User: An aspartate on one of this target's helices is hydrogen-bonded by two tyrosines of a nanobody. The target is the PaaX family transcriptional regulator C-terminal domain-containing protein from Actinomycetes.

Target sequence: MQAGQARRVDPAGSAGEERDLIAQAWDLAAIRPLFTDFVERFAGLDPATDEDAFVARLRMVHAWRLVFDRDPRLPVEFLPPDWPGTAATDLFIDNWLTWYEAADRWWRGLCAG

Starting nanobody: QVQLVESGGGLVQAGGSLRLSCAASGSSISYYNSGWYRQAPGKERELVAAINIKGSTDYADSVKGRFTISRDNAKNTVYLQMNSLKPEDTAVYYCNFNVRFNGLGRPGPGAYWGKGTPVTVSS

How do the two fit together?

Reply: With each chain numbered sequentially, that aspartate is the target's Asp90, and its partners are the binder's Tyr32 and Tyr112. CDR1 lies along target residues 82 to 90, while CDR3 follows the helix to Thr98 and reaches the loop at Leu45 and Asp46. All structures here, and whether binding rises or falls, come from computation, with no measurement to confirm them.

User: What does Y31F+G110E do to the binder?

Reply: Predicted binding is about the same, so the starting design remains the current lead. In CDR1, Phe31 keeps the tyrosine's packing on the target's Asp82, Trp83, Pro84 and Ala87 but loses its hydrogen bond to the Asp82 backbone. In CDR3, Glu110 keeps the backbone bond to Asp94 and adds contact with Ile93 and Leu97. The two effects may cancel, or both may be small.

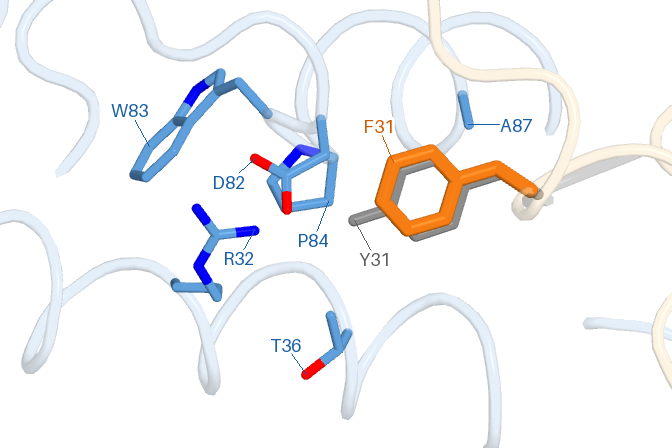
Y31F beside Asp82, Trp83, Pro84 and Ala87, with the old side chain gray, the new one orange and target residues blue. Throughout, dashed lines are the polar contacts of just the one model drawn; the text goes by what most predictions agree on, which may be fewer bonds.

User: And Y32M?

Reply: That brings a large predicted loss. The binder's Tyr32 rests on the target's Ala87 and hydrogen-bonds to Asp90. Methionine offers neither ring nor hydroxyl, and the mutant cannot be placed reliably on the target.

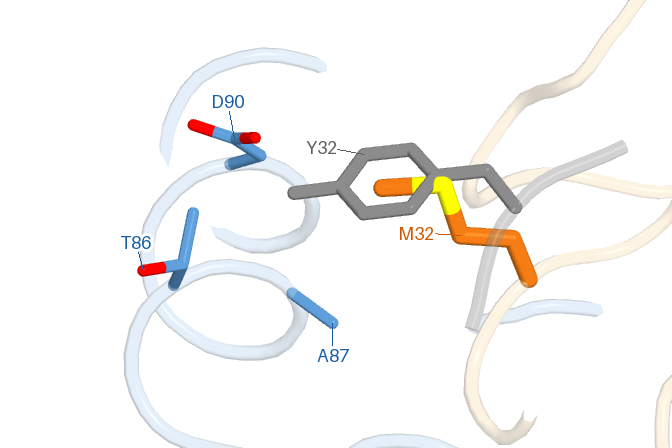
Y32M near the target's Thr86, Ala87 and Asp90.

User: What about S27Q+R100Y?

Reply: Computed binding goes down sharply, and the binding mode becomes uncertain. The binder's Ser27 simply leans on the target's Thr86. Its Arg100 does much more, forming a salt bridge with Asp46 and hydrogen bonds to Asn95 and the Leu45 backbone. This pair alone cannot show which mutation is responsible.

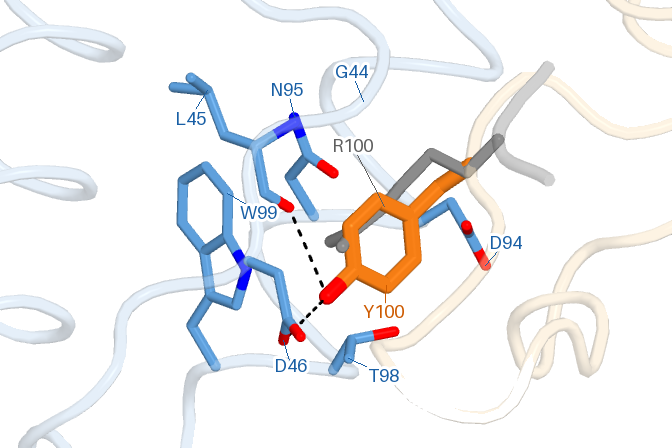
R100Y among the target's Leu45, Asp46, Asp94 and Asn95.

User: Then R100Y by itself?

Reply: Predicted binding is far weaker here too, again without a dependable structure, so the arginine replacement is enough to cause a large loss. Tyrosine probably cannot stand in for a long, positive side chain that donates several hydrogen bonds between two target aspartates.

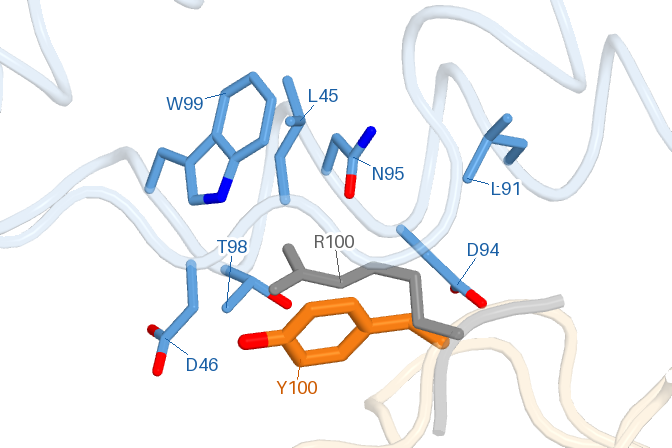
R100Y with the target's Asp46, Asp94, Asn95 and Thr98.

User: How does Y32F fare?

Reply: The predicted loss is large, and no trustworthy pose emerges. Phenylalanine keeps the ring and removes only the hydroxyl, which suggests that the hydrogen bond to the target's Asp90 is central to what Tyr32 contributes.

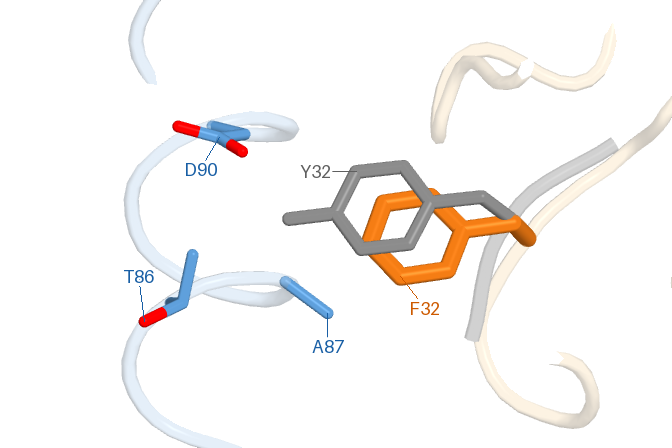
Y32F beside the target's Ala87 and Asp90.

User: What happens with Y32K+V99H?

Reply: Computed binding falls steeply, with the placement in doubt. Lysine could in principle pair with the target's Asp90, but it lacks tyrosine's shape. Histidine puts a larger, polar ring where the binder's Val99 sits against Ala87, Asp90 and Leu91. Either could contribute.

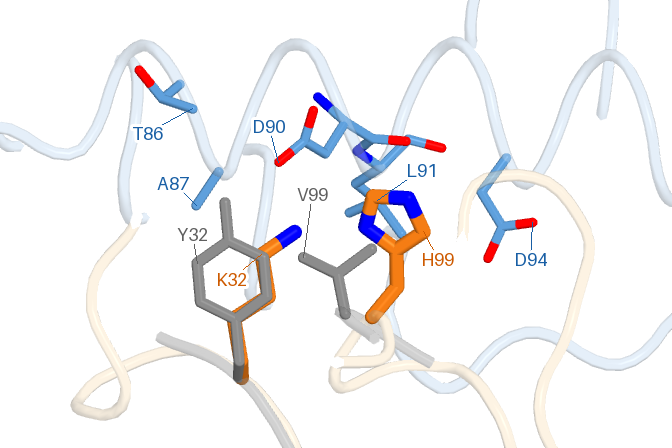
V99H and Y32K, laid onto the earlier design's pose, near the target's Ala87, Asp90 and Leu91.

User: And S27G+Y32R?

Reply: Predicted binding is weaker, and the pose is unreliable. Glycine removes the side chain touching the target's Thr86, while arginine replaces the ring beside Asp90. In this pairing, too, a positive charge does not appear to make up for the tyrosine.

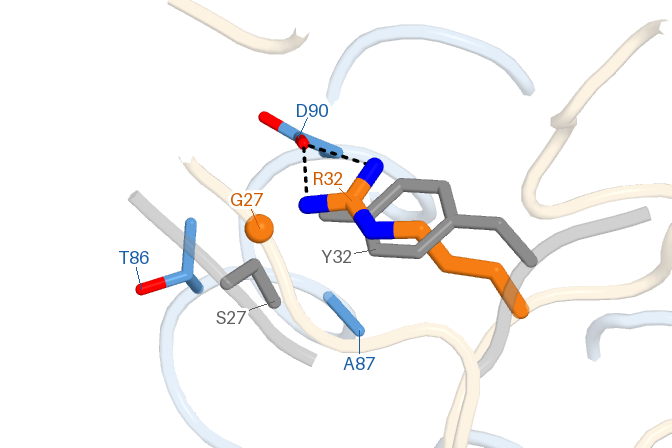
Y32R and S27G by the target's Thr86, Ala87 and Asp90.

User: What does G110P do?

Reply: It gives a predicted loss. The binder's Gly110 makes a backbone hydrogen bond to the target's Asp94, and proline has no amide hydrogen to donate. Its ring touches Asp90, Ile93 and Asp94, but that seems not to repay the lost bond. The binder's Gly26 also loses its bond to Thr86.

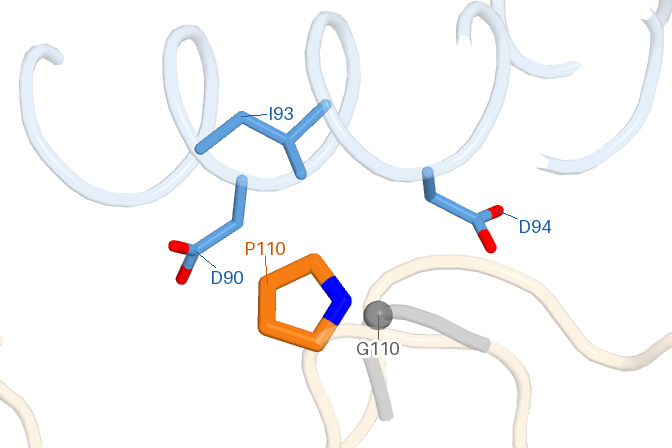
G110P against the target's Asp90, Ile93 and Asp94.

User: What about V99P+N102T?

Reply: Computed binding goes up, and this mutant becomes the current lead. Pro99 still sits on the target's Asp90 and Leu91, trades Ala87 for Asp94, and may stiffen CDR3. Thr102 reaches the target's loop at Gly44 and Asp46, where asparagine had no stable contact. Either mutation, or both, could account for the gain.

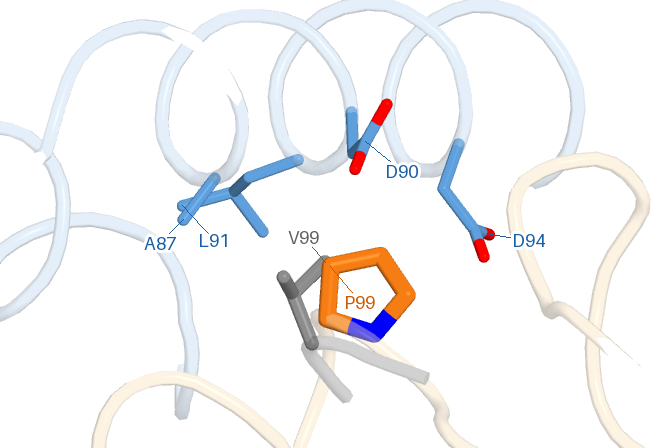
V99P beside the target's Ala87, Asp90, Leu91 and Asp94.

User: Suppose G103D+G110N is added to that.

Reply: The result is a predicted gain, so both mutations are carried forward. Asn110 retains the backbone bond to the target's Asp94, lies against Ile93 and adds a hydrogen bond to the Asp90 backbone. The binder's Phe101 also picks up Val39. Residue 103 has no lasting target contact before or after, though it could influence the loop's shape, so the credit stays with the pair.

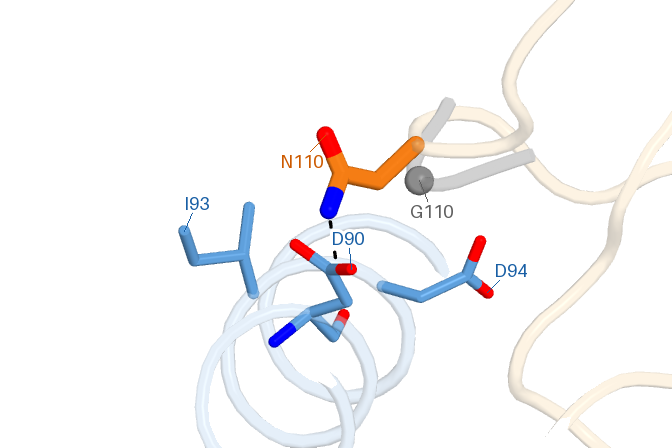
G110N next to the target's Asp90, Ile93 and Asp94.

User: How about N98Y+R100S?

Reply: Predicted binding is much weaker, with no reliable arrangement of the complex. In the current lead, Arg100 forms salt bridges with the target's Asp46 and Asp94, which a short, neutral serine cannot do. That is a likely cause, but the binder's Asn98, which makes no regular target contact, changes too.

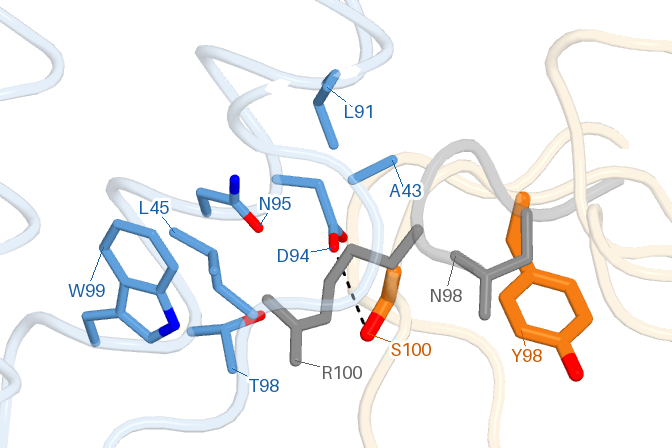
R100S and N98Y near the target's Leu45, Asp94 and Asn95.

User: And N98Y+G108N?

Reply: Computed binding drops a long way. The binder's Tyr98 makes no consistent target contact, and Asn108 only grazes Asp94, as glycine does. Elsewhere a few contacts form and others vanish, including Phe101 on the target's Val39. The contacts do not clearly explain a loss this large.

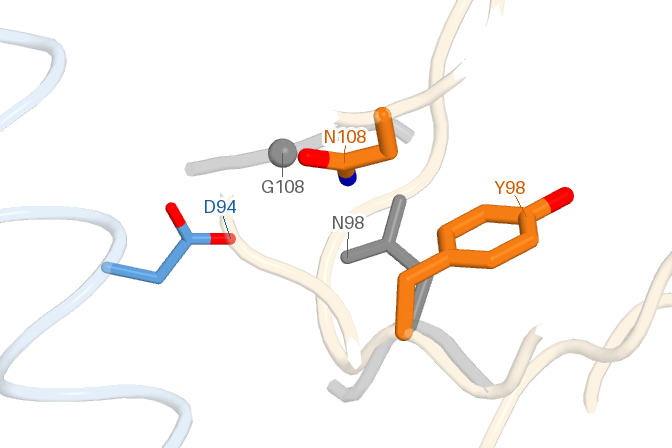
G108N and N98Y near the target's Asp94, with the old binder laid onto the new pose.

User: What does F101W do?

Reply: Predicted binding is stronger, making this mutant the current lead. Like phenylalanine, Trp101 lies on the target's Val39 and Ala43 and shares a backbone-to-backbone hydrogen bond with Ala43. The larger ring also reaches Glu40, so it probably helps by covering more of that helix.

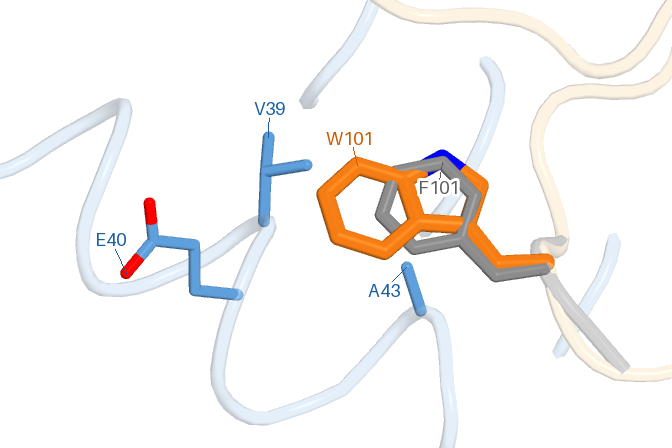
F101W on the target's Val39, Glu40 and Ala43.

User: What about Y31D?

Reply: There is a large predicted loss, and the pose is uncertain. The binder's Tyr31 covers the target's Pro84 and Ala87 and bonds to the Asp82 backbone. Aspartate removes that ring and brings a negative charge near Asp82. Since phenylalanine is tolerated in the Y31F+G110E mutant, the ring may matter more than the hydroxyl here.

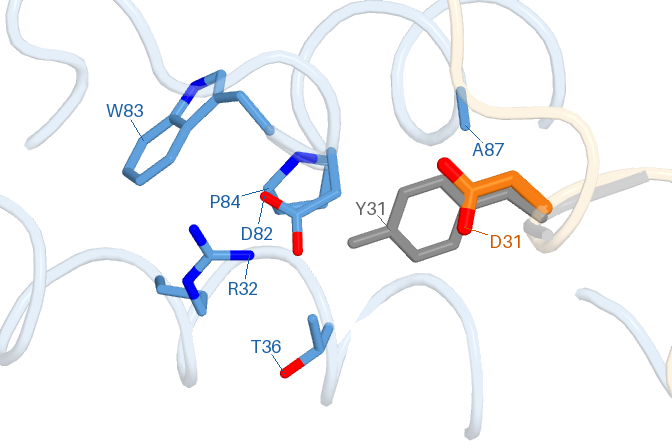
Y31D, laid onto the earlier design's pose, near the target's Asp82, Trp83, Pro84 and Ala87.

User: And G108N alone?

Reply: Computed binding goes down heavily, even though Asn108 forms a hydrogen bond to the target's Asp94. Next door, the binder's Pro109 loses contact with Asp94 and Leu97, and Asn110 gives up its bond to the Asp90 backbone while gaining one to Asp94. Glycine may allow a backbone turn that asparagine disturbs, which would also fit the N98Y+G108N result.

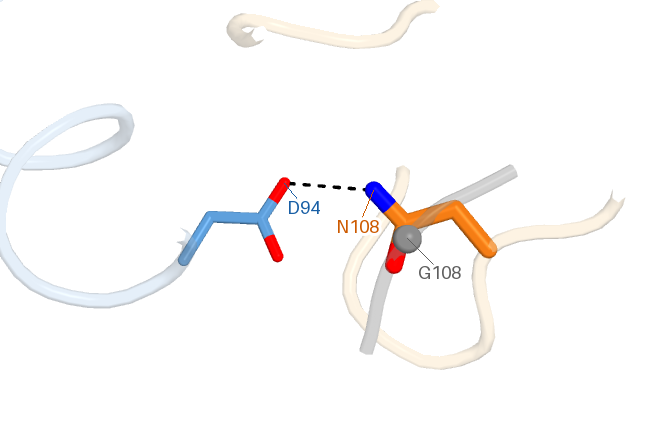
G108N beside the target's Asp94.

User: How does P99I+W101Y compare?

Reply: Its predicted binding is far weaker. Ile99 keeps proline's contacts and adds the target's Ala87, but it does not constrain the backbone as proline does. Tyr101 shifts to Ala43 and Gly44, losing Val39, Glu40 and the backbone bond to Ala43. Those missing contacts are a plausible cause, though the two mutations cannot be separated.

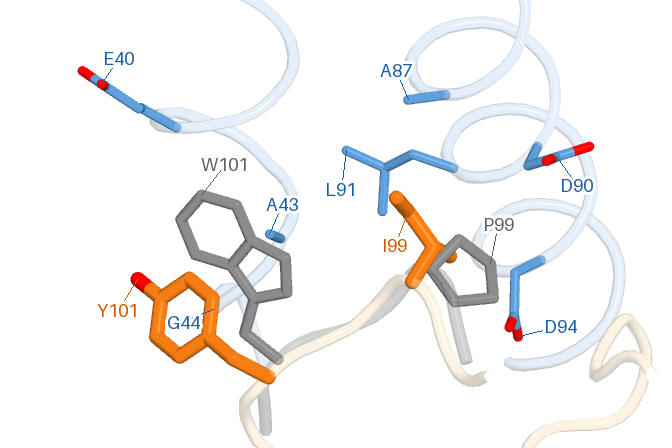
P99I and W101Y with the target's Glu40, Ala43, Gly44, Asp90 and Leu91.

User: What about W101M+N110R?

Reply: This pair yields a predicted loss. Met101 holds on to the target's Ala43 but leaves Val39 and Glu40. Arg110 keeps the backbone bond to Asp94 and swaps asparagine's bond to the Asp90 backbone for a salt bridge with that residue. Whatever the new charge pair offers, it does not rescue the combination.

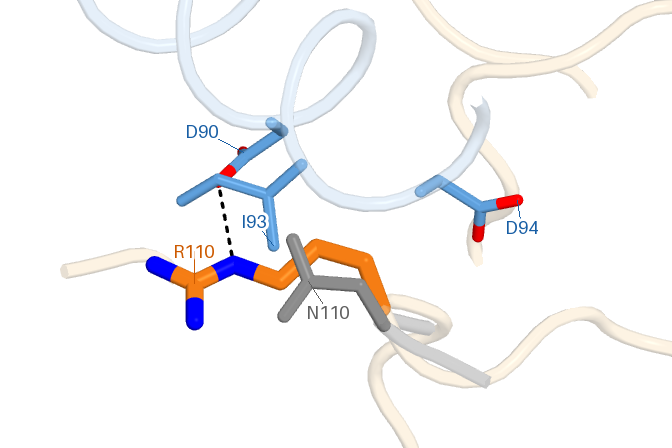
N110R against the target's Asp90, Ile93 and Asp94.

User: And W101V?

Reply: Computed binding goes down. Val101 preserves both the contact and the backbone bond with the target's Ala43, yet it no longer reaches Val39 or Glu40. With nothing else mutated, this points to the value of a broad side chain across that patch.

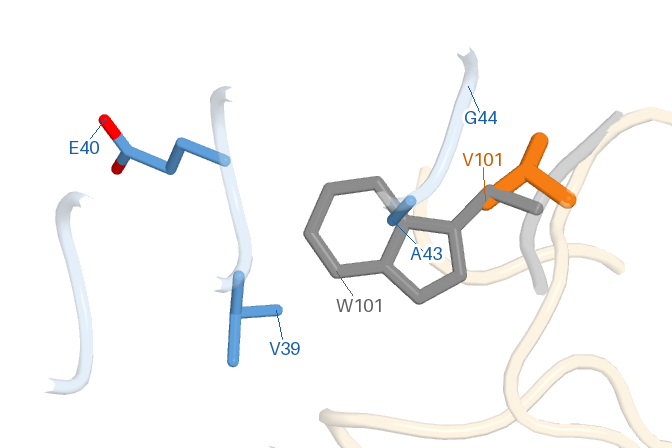
W101V near the target's Val39, Glu40 and Ala43.

User: Which design comes out best, and what does this target want from a binder?

Reply: The best carries V99P+F101W+N102T+G103D+G110N. Its predicted binding is far stronger than the starting design's, and its interface is modelled with confidence.

Final sequence: QVQLVESGGGLVQAGGSLRLSCAASGSSISYYNSGWYRQAPGKERELVAAINIKGSTDYADSVKGRFTISRDNAKNTVYLQMNSLKPEDTAVYYCNFNPRWTDLGRPGPNAYWGKGTPVTVSS

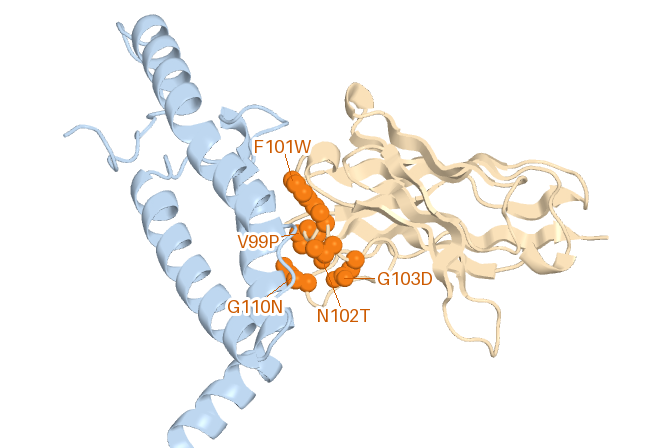
The whole final complex, with the target pale blue, the binder pale orange and side chains that differ from the start as orange spheres.

The predictions favor a binder anchored on the helix bearing the target's Asp90 and Asp94. They call for tyrosine at binder position 32, with its hydroxyl on Asp90 alongside that of Tyr112, and an aromatic ring at 31 over Pro84 and Ala87. They favor arginine at 100, which in the final model lies along Asp94 and Thr98 and bonds to Asn95, although its earlier salt bridges are absent. Tryptophan is preferred at 101, spanning Val39, Glu40 and Ala43.

Position 110 appears to need a backbone free to bond with Asp94. Asparagine there is favored together with Asp103, and Pro99 together with Thr102, each supported only as a pair. The predictions argue against replacing Tyr32 or Arg100, shrinking residue 101, or introducing aspartate at 31, proline at 110 or asparagine in place of Gly108.